The target is a putative nickel-responsive regulator from unclassified Candidatus Bathyarchaeota, possibly just one domain of it.

Target sequence: MRRRVERYVRFSVSTPEELLKKFDETISGLGLERSKAIRMAMERFLTENSLKVDRKIFGNINIVYNHEVREVDSRLTDIQHHYLDIIVSTLHFHISKETCMLVITVRGENERIKSLLSSISSIRGVEDVKSCFFTEV

Starting minibinder: SPEDVKLTPEERAAAERQAEINLPQIAALHGKPASEFELIKVKDIPNYLEYEIRYKGEVMAVYNRRPVR

Folding the sequences together gives this model.
Amino acid sequence: MRRRVERYVRFSVSTPEELLKKFDETISGLGLERSKAIRMAMERFLTENSLKVDRKIFGNINIVYNHEVREVDSRLTDIQHHYLDIIVSTLHFHISKETCMLVITVRGENERIKSLLSSISSIRGVEDVKSCFFTEV
Amino acid sequence: SPEDVKLTPEERAAAERQAEINLPQIAALHGKPASEFELIKVKDIPNYLEYEIRYKGEVMAVYNRRPVR
Repeated sequence: MRRRVERYVRFSVSTPEELLKKFDETISGLGLERSKAIRMAMERFLTENSLKVDRKIFGNINIVYNHEVREVDSRLTDIQHHYLDIIVSTLHFHISKETCMLVITVRGENERIKSLLSSISSIRGVEDVKSCFFTEV
Repeated sequence: SPEDVKLTPEERAAAERQAEINLPQIAALHGKPASEFELIKVKDIPNYLEYEIRYKGEVMAVYNRRPVR
């Protein structure tokens, strides 16, 4: 018997009141308690900011954008054309009259994928970008 | 080798299945019957597939597939 000790620590943070209120309401709707949701967010942040680039990664980039913003569709298309070497598939559809979703499935070098993600995130009309990546074995 | 990368038969079949799965999901999103939507293969070349999901002629979604490297 041994070891195997999972040590928990307590810490505190300050945050804008409205942000915490929205966070608590959201996680309640998902059936999560605050501590677990924060741990999940920390783990995701660490994964998204890994500096390991020796192996290929794969995953999805999910983009919500206002399709009525001038040239946003063409700018998204143009950026994708520079990254065809890592784009496996895309799905583009309307969420509402004004809002579209674009899902880009990617596989390739970490730096190339992060470059694509950064380029998309800077386009005017892009309202949110969420991604999930895994390392290939 | 550094040659033309083509979609394999397995990748093409998977793309078709995914396109077929996408249609009822798009229909449900818009609260419309799936039977009123069409799945149209608009491009089919060795290294690229593209499908449109249309509702009464209007393009509602676009799905594409490229080979894995």

None of these binders has been made or tested, so every structure and binding effect here is a prediction.

## Trial 1: positions 61 and 66

Two swaps go into the binder's third strand: Ala61 to Arg and Arg66 to Ile. Ala61 rests against the target's Phe93, while Arg66 touches the target's Leu84 and forms a backbone hydrogen bond with its Val88.

Predicted binding is much weaker, and no reliable bound arrangement emerges. A long, charged arginine may not fit beside Phe93, but either swap could be responsible. The starting design remains the current lead.

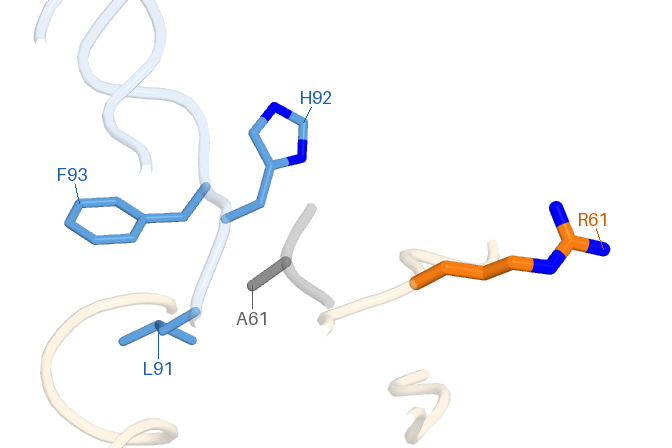
Ala61 to Arg, with the variant laid onto the earlier design's pose near target Leu91, His92 and Phe93; in close-ups the old side chain is gray, the new one orange and the target's residues blue. The close-ups each come from a single predicted structure, whose polar contacts are dashed; the discussion ignores those that don't recur across predictions.

## Trial 2: positions 59 and 63

On the same strand, this trial changes Val59 to Gln and Tyr63 to Ser. Val59 only grazes the target's His94, whereas Tyr63 lies across the target's Ser89 and Leu91.

The pair makes predicted binding far weaker, with no convincing placement on the target, and is dropped. Serine is too small to cover Leu91 as a ring does, so I suspect that swap, though it is not tested alone.

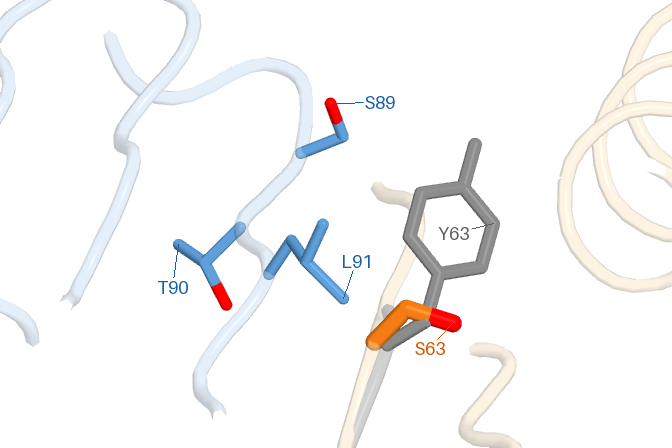
Tyr63 to Ser, with target Ser89, Thr90 and Leu91.

## Trial 3: position 62

The swap is Val62 to Tyr. This binder residue pairs with the target's His92 through a backbone hydrogen bond.

Predicted binding is weaker, so valine stays. Tyrosine keeps the bond and adds packing against His92, and binder Val68 reaches the target's Asp85. However, Asn22 in the binder's first helix loses contact with the target's Leu91. Accommodating the bulky ring may shift the binder enough to cancel the benefit of its new contacts.

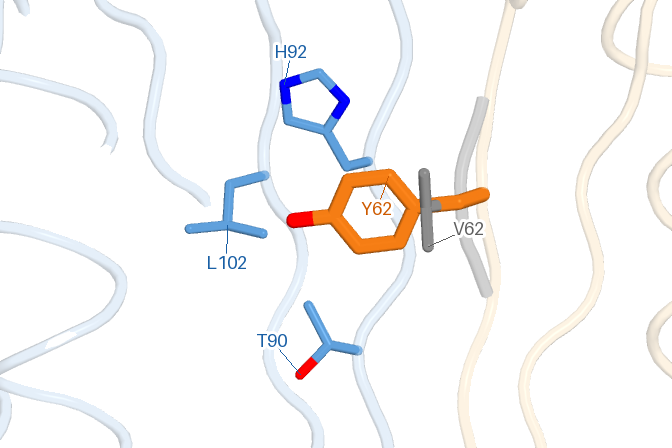
Val62 to Tyr, with target Thr90, His92 and Leu102.

## Trial 4: positions 61 and 66

Here the binder takes Ala61 to Tyr and Arg66 to Tyr. The alanine sits against the target's Phe93, and the arginine meets the target's Leu84 and the backbone of Val88.

The result is much weaker predicted binding, and the current lead stands. With no trustworthy complex, there are no new contacts to read. Position 61 may lack room for a ring, but this pair alone cannot show which tyrosine is the problem.

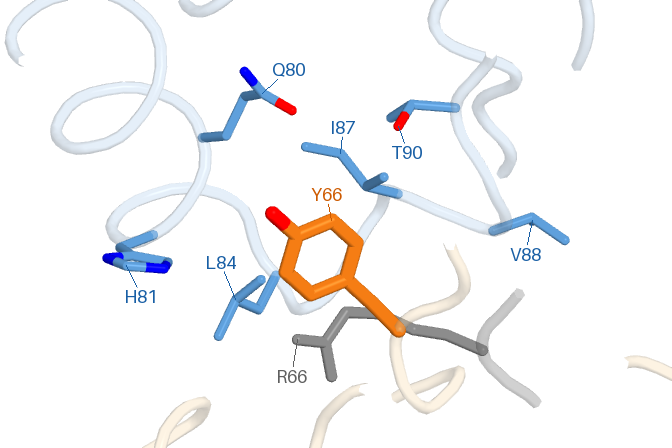
Arg66 to Tyr, with target Gln80, His81, Leu84, Ile87, Val88 and Thr90.

## Trial 5: position 69

Arg69 to Asp reverses the side-chain charge of the binder's last residue, whose backbone hydrogen bonds to the target's Arg107.

Predicted binding comes out weaker, and the arginine is retained. The bond to Arg107 survives, so the contacts don't explain the loss. One possibility is that the target's nearby Asp85 repels another negative charge.

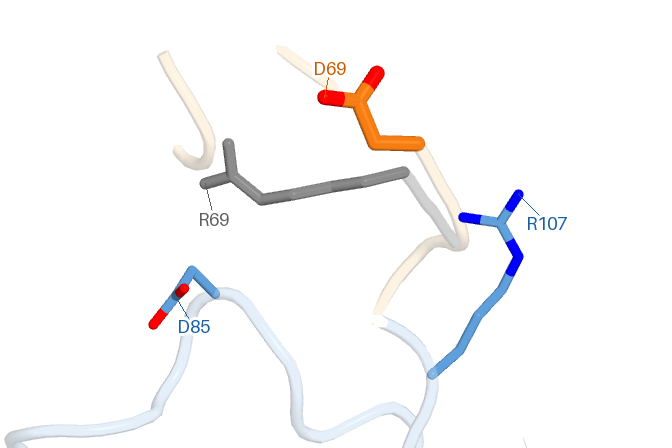
Arg69 to Asp, with target Asp85 and Arg107.

## Trial 6: position 66

This trial makes the single swap Arg66 to Val, at the binder position that touches the target's Leu84 and pairs with Val88.

With valine, predicted binding is far weaker and no dependable pose is found, so the swap is discarded. Valine generally suits strands, but it is short and branches next to the backbone, and it may not reach Leu84. The similarly branched isoleucine could have contributed to the loss in trial 1.

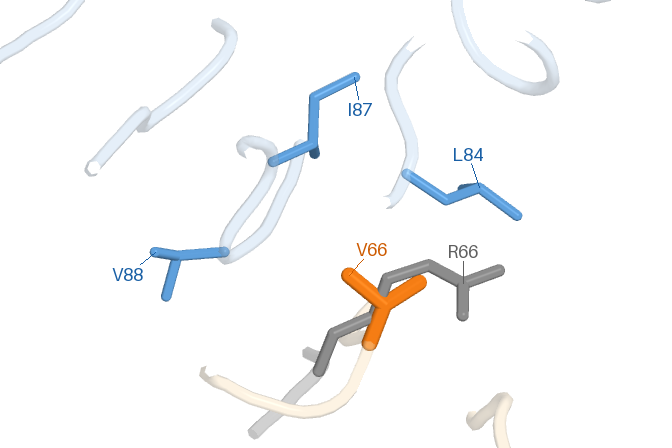
Arg66 to Val, with target Leu84, Ile87 and Val88.

## Trial 7: position 66

Now Arg66 to Tyr is tried alone. Of the target's hydrophobic residues here, the arginine's side chain packs against just Leu84.

Predicted binding is stronger, and this design becomes the current lead. Tyr66 keeps the backbone bond to Val88 and packs against Leu84, Ile87 and Val88. A broad ring probably covers this nonpolar patch better than a flexible, charged chain. The gain comes even though binder Asn64 gives up its packing and one hydrogen bond with the target's Thr90. This result also points to Ala61 to Tyr as the damaging swap in trial 4.

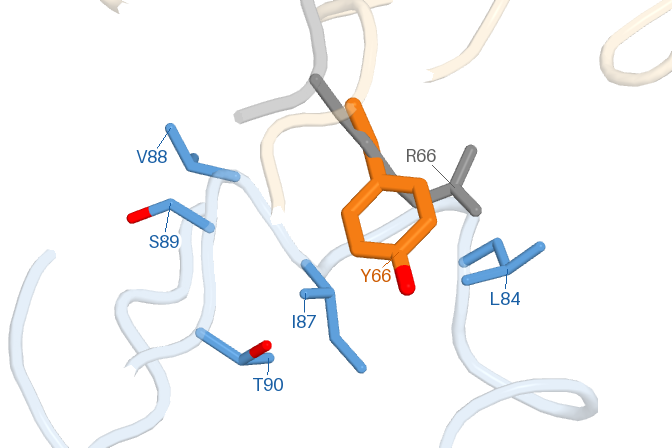
Arg66 to Tyr, with target Leu84, Ile87, Val88, Ser89 and Thr90.

## Trial 8: position 10

Glu10 to Asp shortens an acidic side chain in the binder's first helix that has no lasting contact with the target.

Predicted binding is essentially unchanged. Aspartate also stays clear of the target and carries the same charge, which likely explains the indifference. The current lead keeps Glu10.

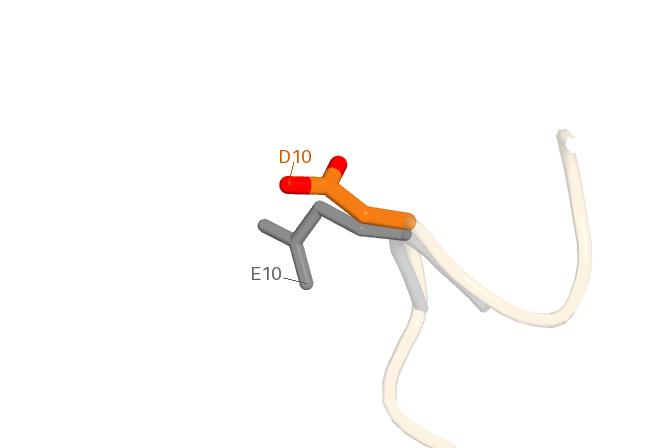
Glu10 to Asp, with no target residue close enough to draw.

## Trial 9: positions 62 and 66

This trial combines Val62 to Ile with Tyr66 to Arg. In the current lead, Val62 both touches and pairs with the target's His92, and Tyr66 covers the target's Leu84, Ile87 and Val88.

Together they give weaker predicted binding, and neither is kept. Both backbone bonds hold, but Ile62 does not pack on His92, and Arg66 packs only against Leu84. Binder Asn64 recovers its lost contacts with Thr90, while Arg69 loses a contact with the target's Asp85. Since this undoes trial 7, removing the ring is the likelier cause.

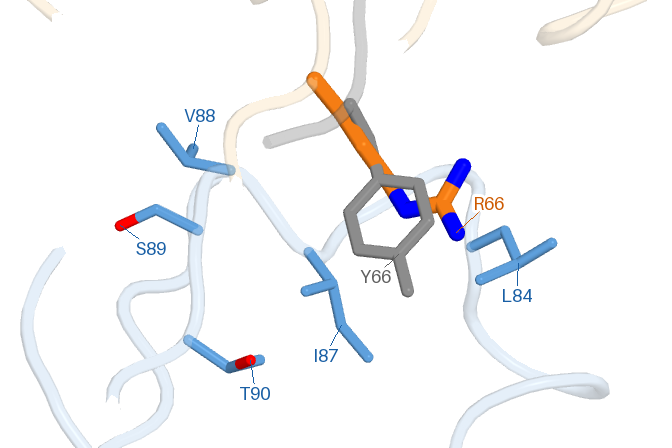
Tyr66 to Arg, with target Leu84, Ile87, Val88, Ser89 and Thr90.

## Trial 10: position 26

Ile26 to Gln changes a residue in the binder's first helix that leans on the target's Phe93.

Much weaker predicted binding follows, so isoleucine stays. Glutamine still touches Phe93, which suggests that the kind of contact matters. Its polar amide probably pays a price for being shielded from water beside the ring, and it may also loosen the binder's own packing.

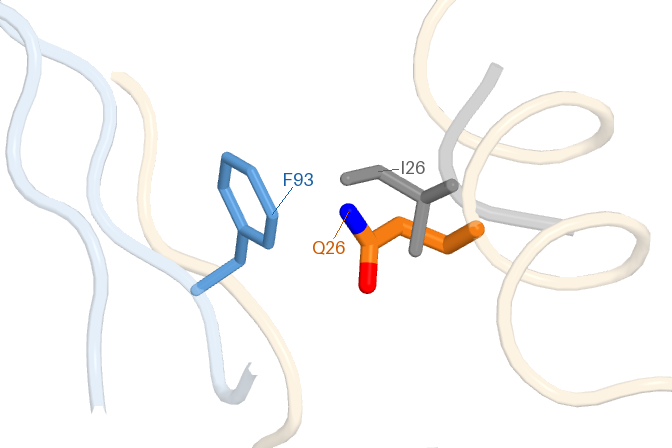
Ile26 to Gln, with target Phe93.

## Trial 11: positions 61 and 66

The swaps are Ala61 to Gln and Tyr66 to Phe. Ala61 contacts the target's Phe93, and Tyr66 lies on the Leu84, Ile87 and Val88 patch.

Predicted binding is far weaker, without a credible bound pose, and the current lead is unchanged. Phenylalanine removes only a hydroxyl, so glutamine is the more plausible culprit. Arg, Tyr and Gln at position 61 have each accompanied a loss of the pose, suggesting a tight space, although each came with a second swap.

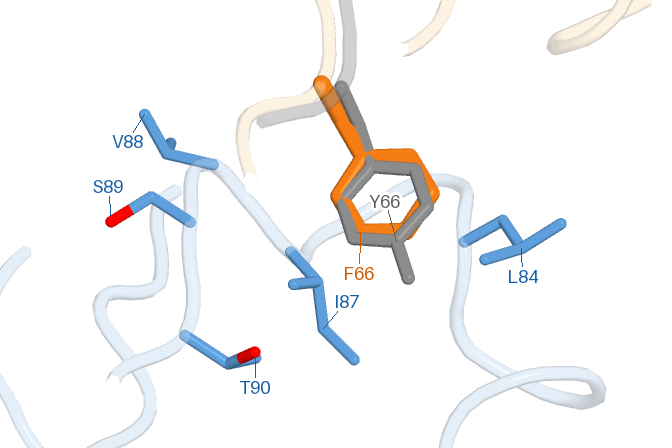
Tyr66 to Phe, with target Leu84, Ile87, Val88, Ser89 and Thr90.

## Trial 12: positions 29 and 66

Leu29 to Lys is paired with Tyr66 to Trp. Leu29, in the binder's first helix, touches the target's Phe93, while Tyr66 meets Leu84, Ile87 and Val88 at the other end of the site.

This variant's predicted binding is much weaker, and it is set aside. Trp66 preserves the tyrosine's contacts, Lys29 still reaches Phe93, and binder Asn64 regains a hydrogen bond to the backbone of Thr90. The contacts therefore show no obvious defect. A charge beside Phe93 may be costly, but the larger tryptophan cannot be cleared.

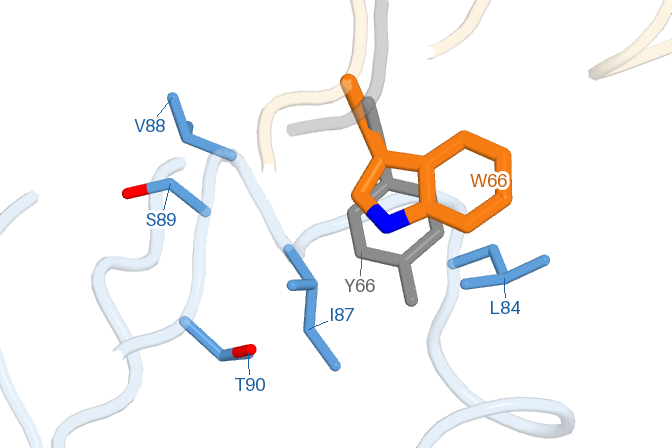
Tyr66 to Trp, with target Leu84, Ile87, Val88, Ser89 and Thr90.

## Trial 13: positions 15 and 48

This trial makes Ala15 to Gly in the binder's first helix and Tyr48 to Val in its second strand. Neither original residue is in steady contact with the target.

Predicted binding is stronger, and both swaps join Tyr66 in the current lead. The new residues stay off the target too. Elsewhere, binder Pro2 now touches the target's Leu84, and Asn64 loses a hydrogen bond to Thr90. The smaller side chains may let the binder's N-terminal segment settle differently, but that is an inference, and neither swap can be credited alone.

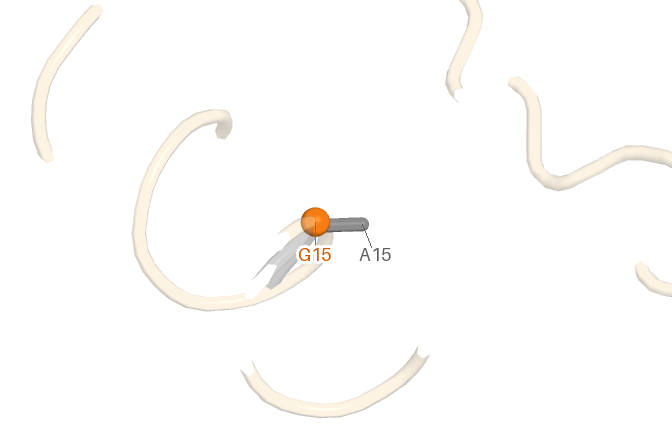
Ala15 to Gly, with no target residue near enough to be shown.

## Trial 14: position 62

Val62 to Ile is tested by itself, adding one carbon to the binder residue whose backbone pairs with the target's His92.

There is no appreciable change in predicted binding, and valine remains. Ile62 holds the backbone bond, and binder Arg69 gains a hydrogen bond to the backbone of the target's Leu84. Isoleucine seems to fit easily, which supports blaming Tyr66 to Arg for trial 9.

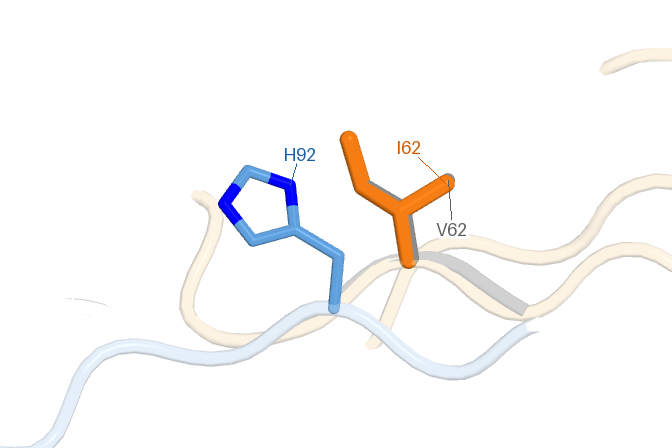
Val62 to Ile, with target His92.

## Trial 15: positions 29 and 65

Here the swaps are Leu29 to Tyr and Arg65 to Phe. Binder Leu29 sits against the target's Phe93, and Arg65, on the third strand, against the target's Val88.

Predicted binding ends up far weaker, so neither is carried forward. Tyr29 touches Phe93 and extends to Ile95, but Phe65 only brushes Val88 and Ser89. The tyrosine may crowd the helix against the target, or the rigid phenylalanine may fail to lie along Val88 as arginine does. The two effects cannot be separated.

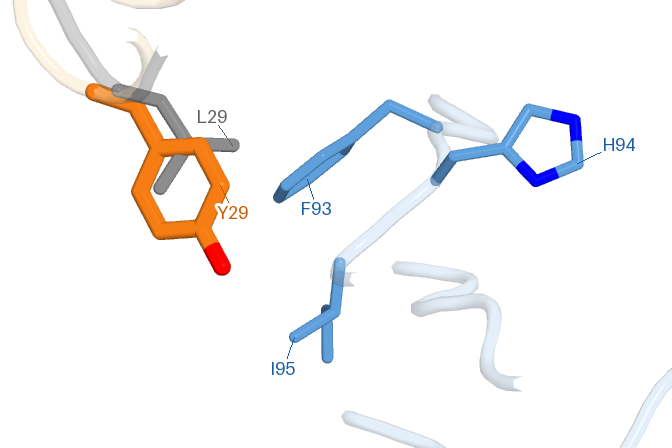
Leu29 to Tyr, with target Phe93, His94 and Ile95.

## Trial 16: position 62

Val62 to Ser puts a small, polar side chain on the binder residue that hydrogen bonds to the backbone of the target's His92.

Predicted binding stays about the same, and the current lead keeps valine. Serine preserves the bond. With Val, Ile and Ser comparable and Tyr weaker, this position appears to work mainly through its backbone, provided the side chain is not too bulky.

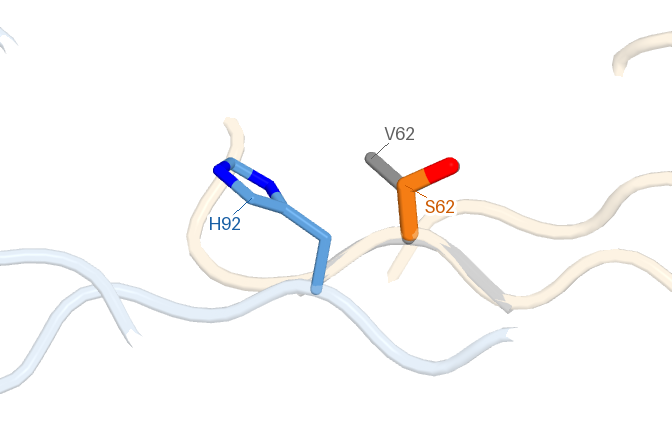
Val62 to Ser, with target His92.

## What this target wants

The best design overall comes from trial 13 and carries Ala15 to Gly, Tyr48 to Val and Arg66 to Tyr. Its predicted binding is much stronger than that of the starting design, and its interface is modelled with confidence.

Final minibinder: SPEDVKLTPEERAAGERQAEINLPQIAALHGKPASEFELIKVKDIPNVLEYEIRYKGEVMAVYNRYPVR

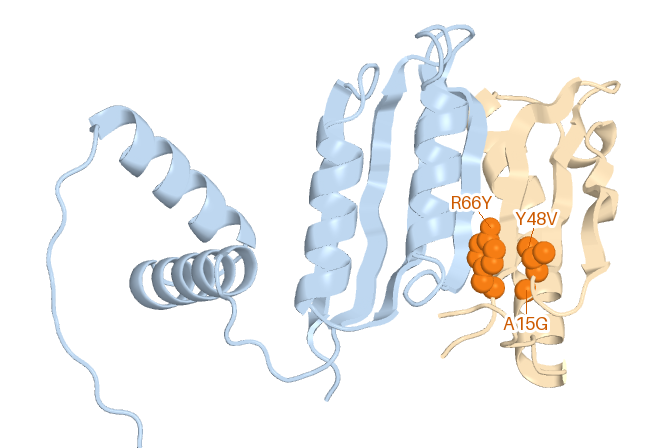
The whole final complex, with the target pale blue, the binder pale orange and the side chains that differ from the start as orange spheres.

The predictions favor a binder strand running antiparallel to the target's, with the backbones of binder residues 60, 62, 64 and 66 bonded to His94, His92, Thr90 and Val88, respectively. Position 62 accepts a small or medium side chain. Position 66 does best with tyrosine, spread over the target's Leu84, Ile87 and Val88. Phenylalanine and tryptophan there remain unresolved, since neither was tried alone.

Around the target's Phe93, the predictions favor nonpolar side chains: Ile26, Leu29 and a small Ala61. Binder Tyr63 on Ser89 and Leu91, and Arg65 on Val88, also look worth keeping. Only Ile26 among these was swapped alone, so the others are less certain. Shrinking positions 15 and 48 together helps, apparently indirectly.

The choices the predictions disfavor are glutamine at 26, tyrosine at 62, valine at 66, aspartate at 69 and, probably, anything much larger than alanine at 61.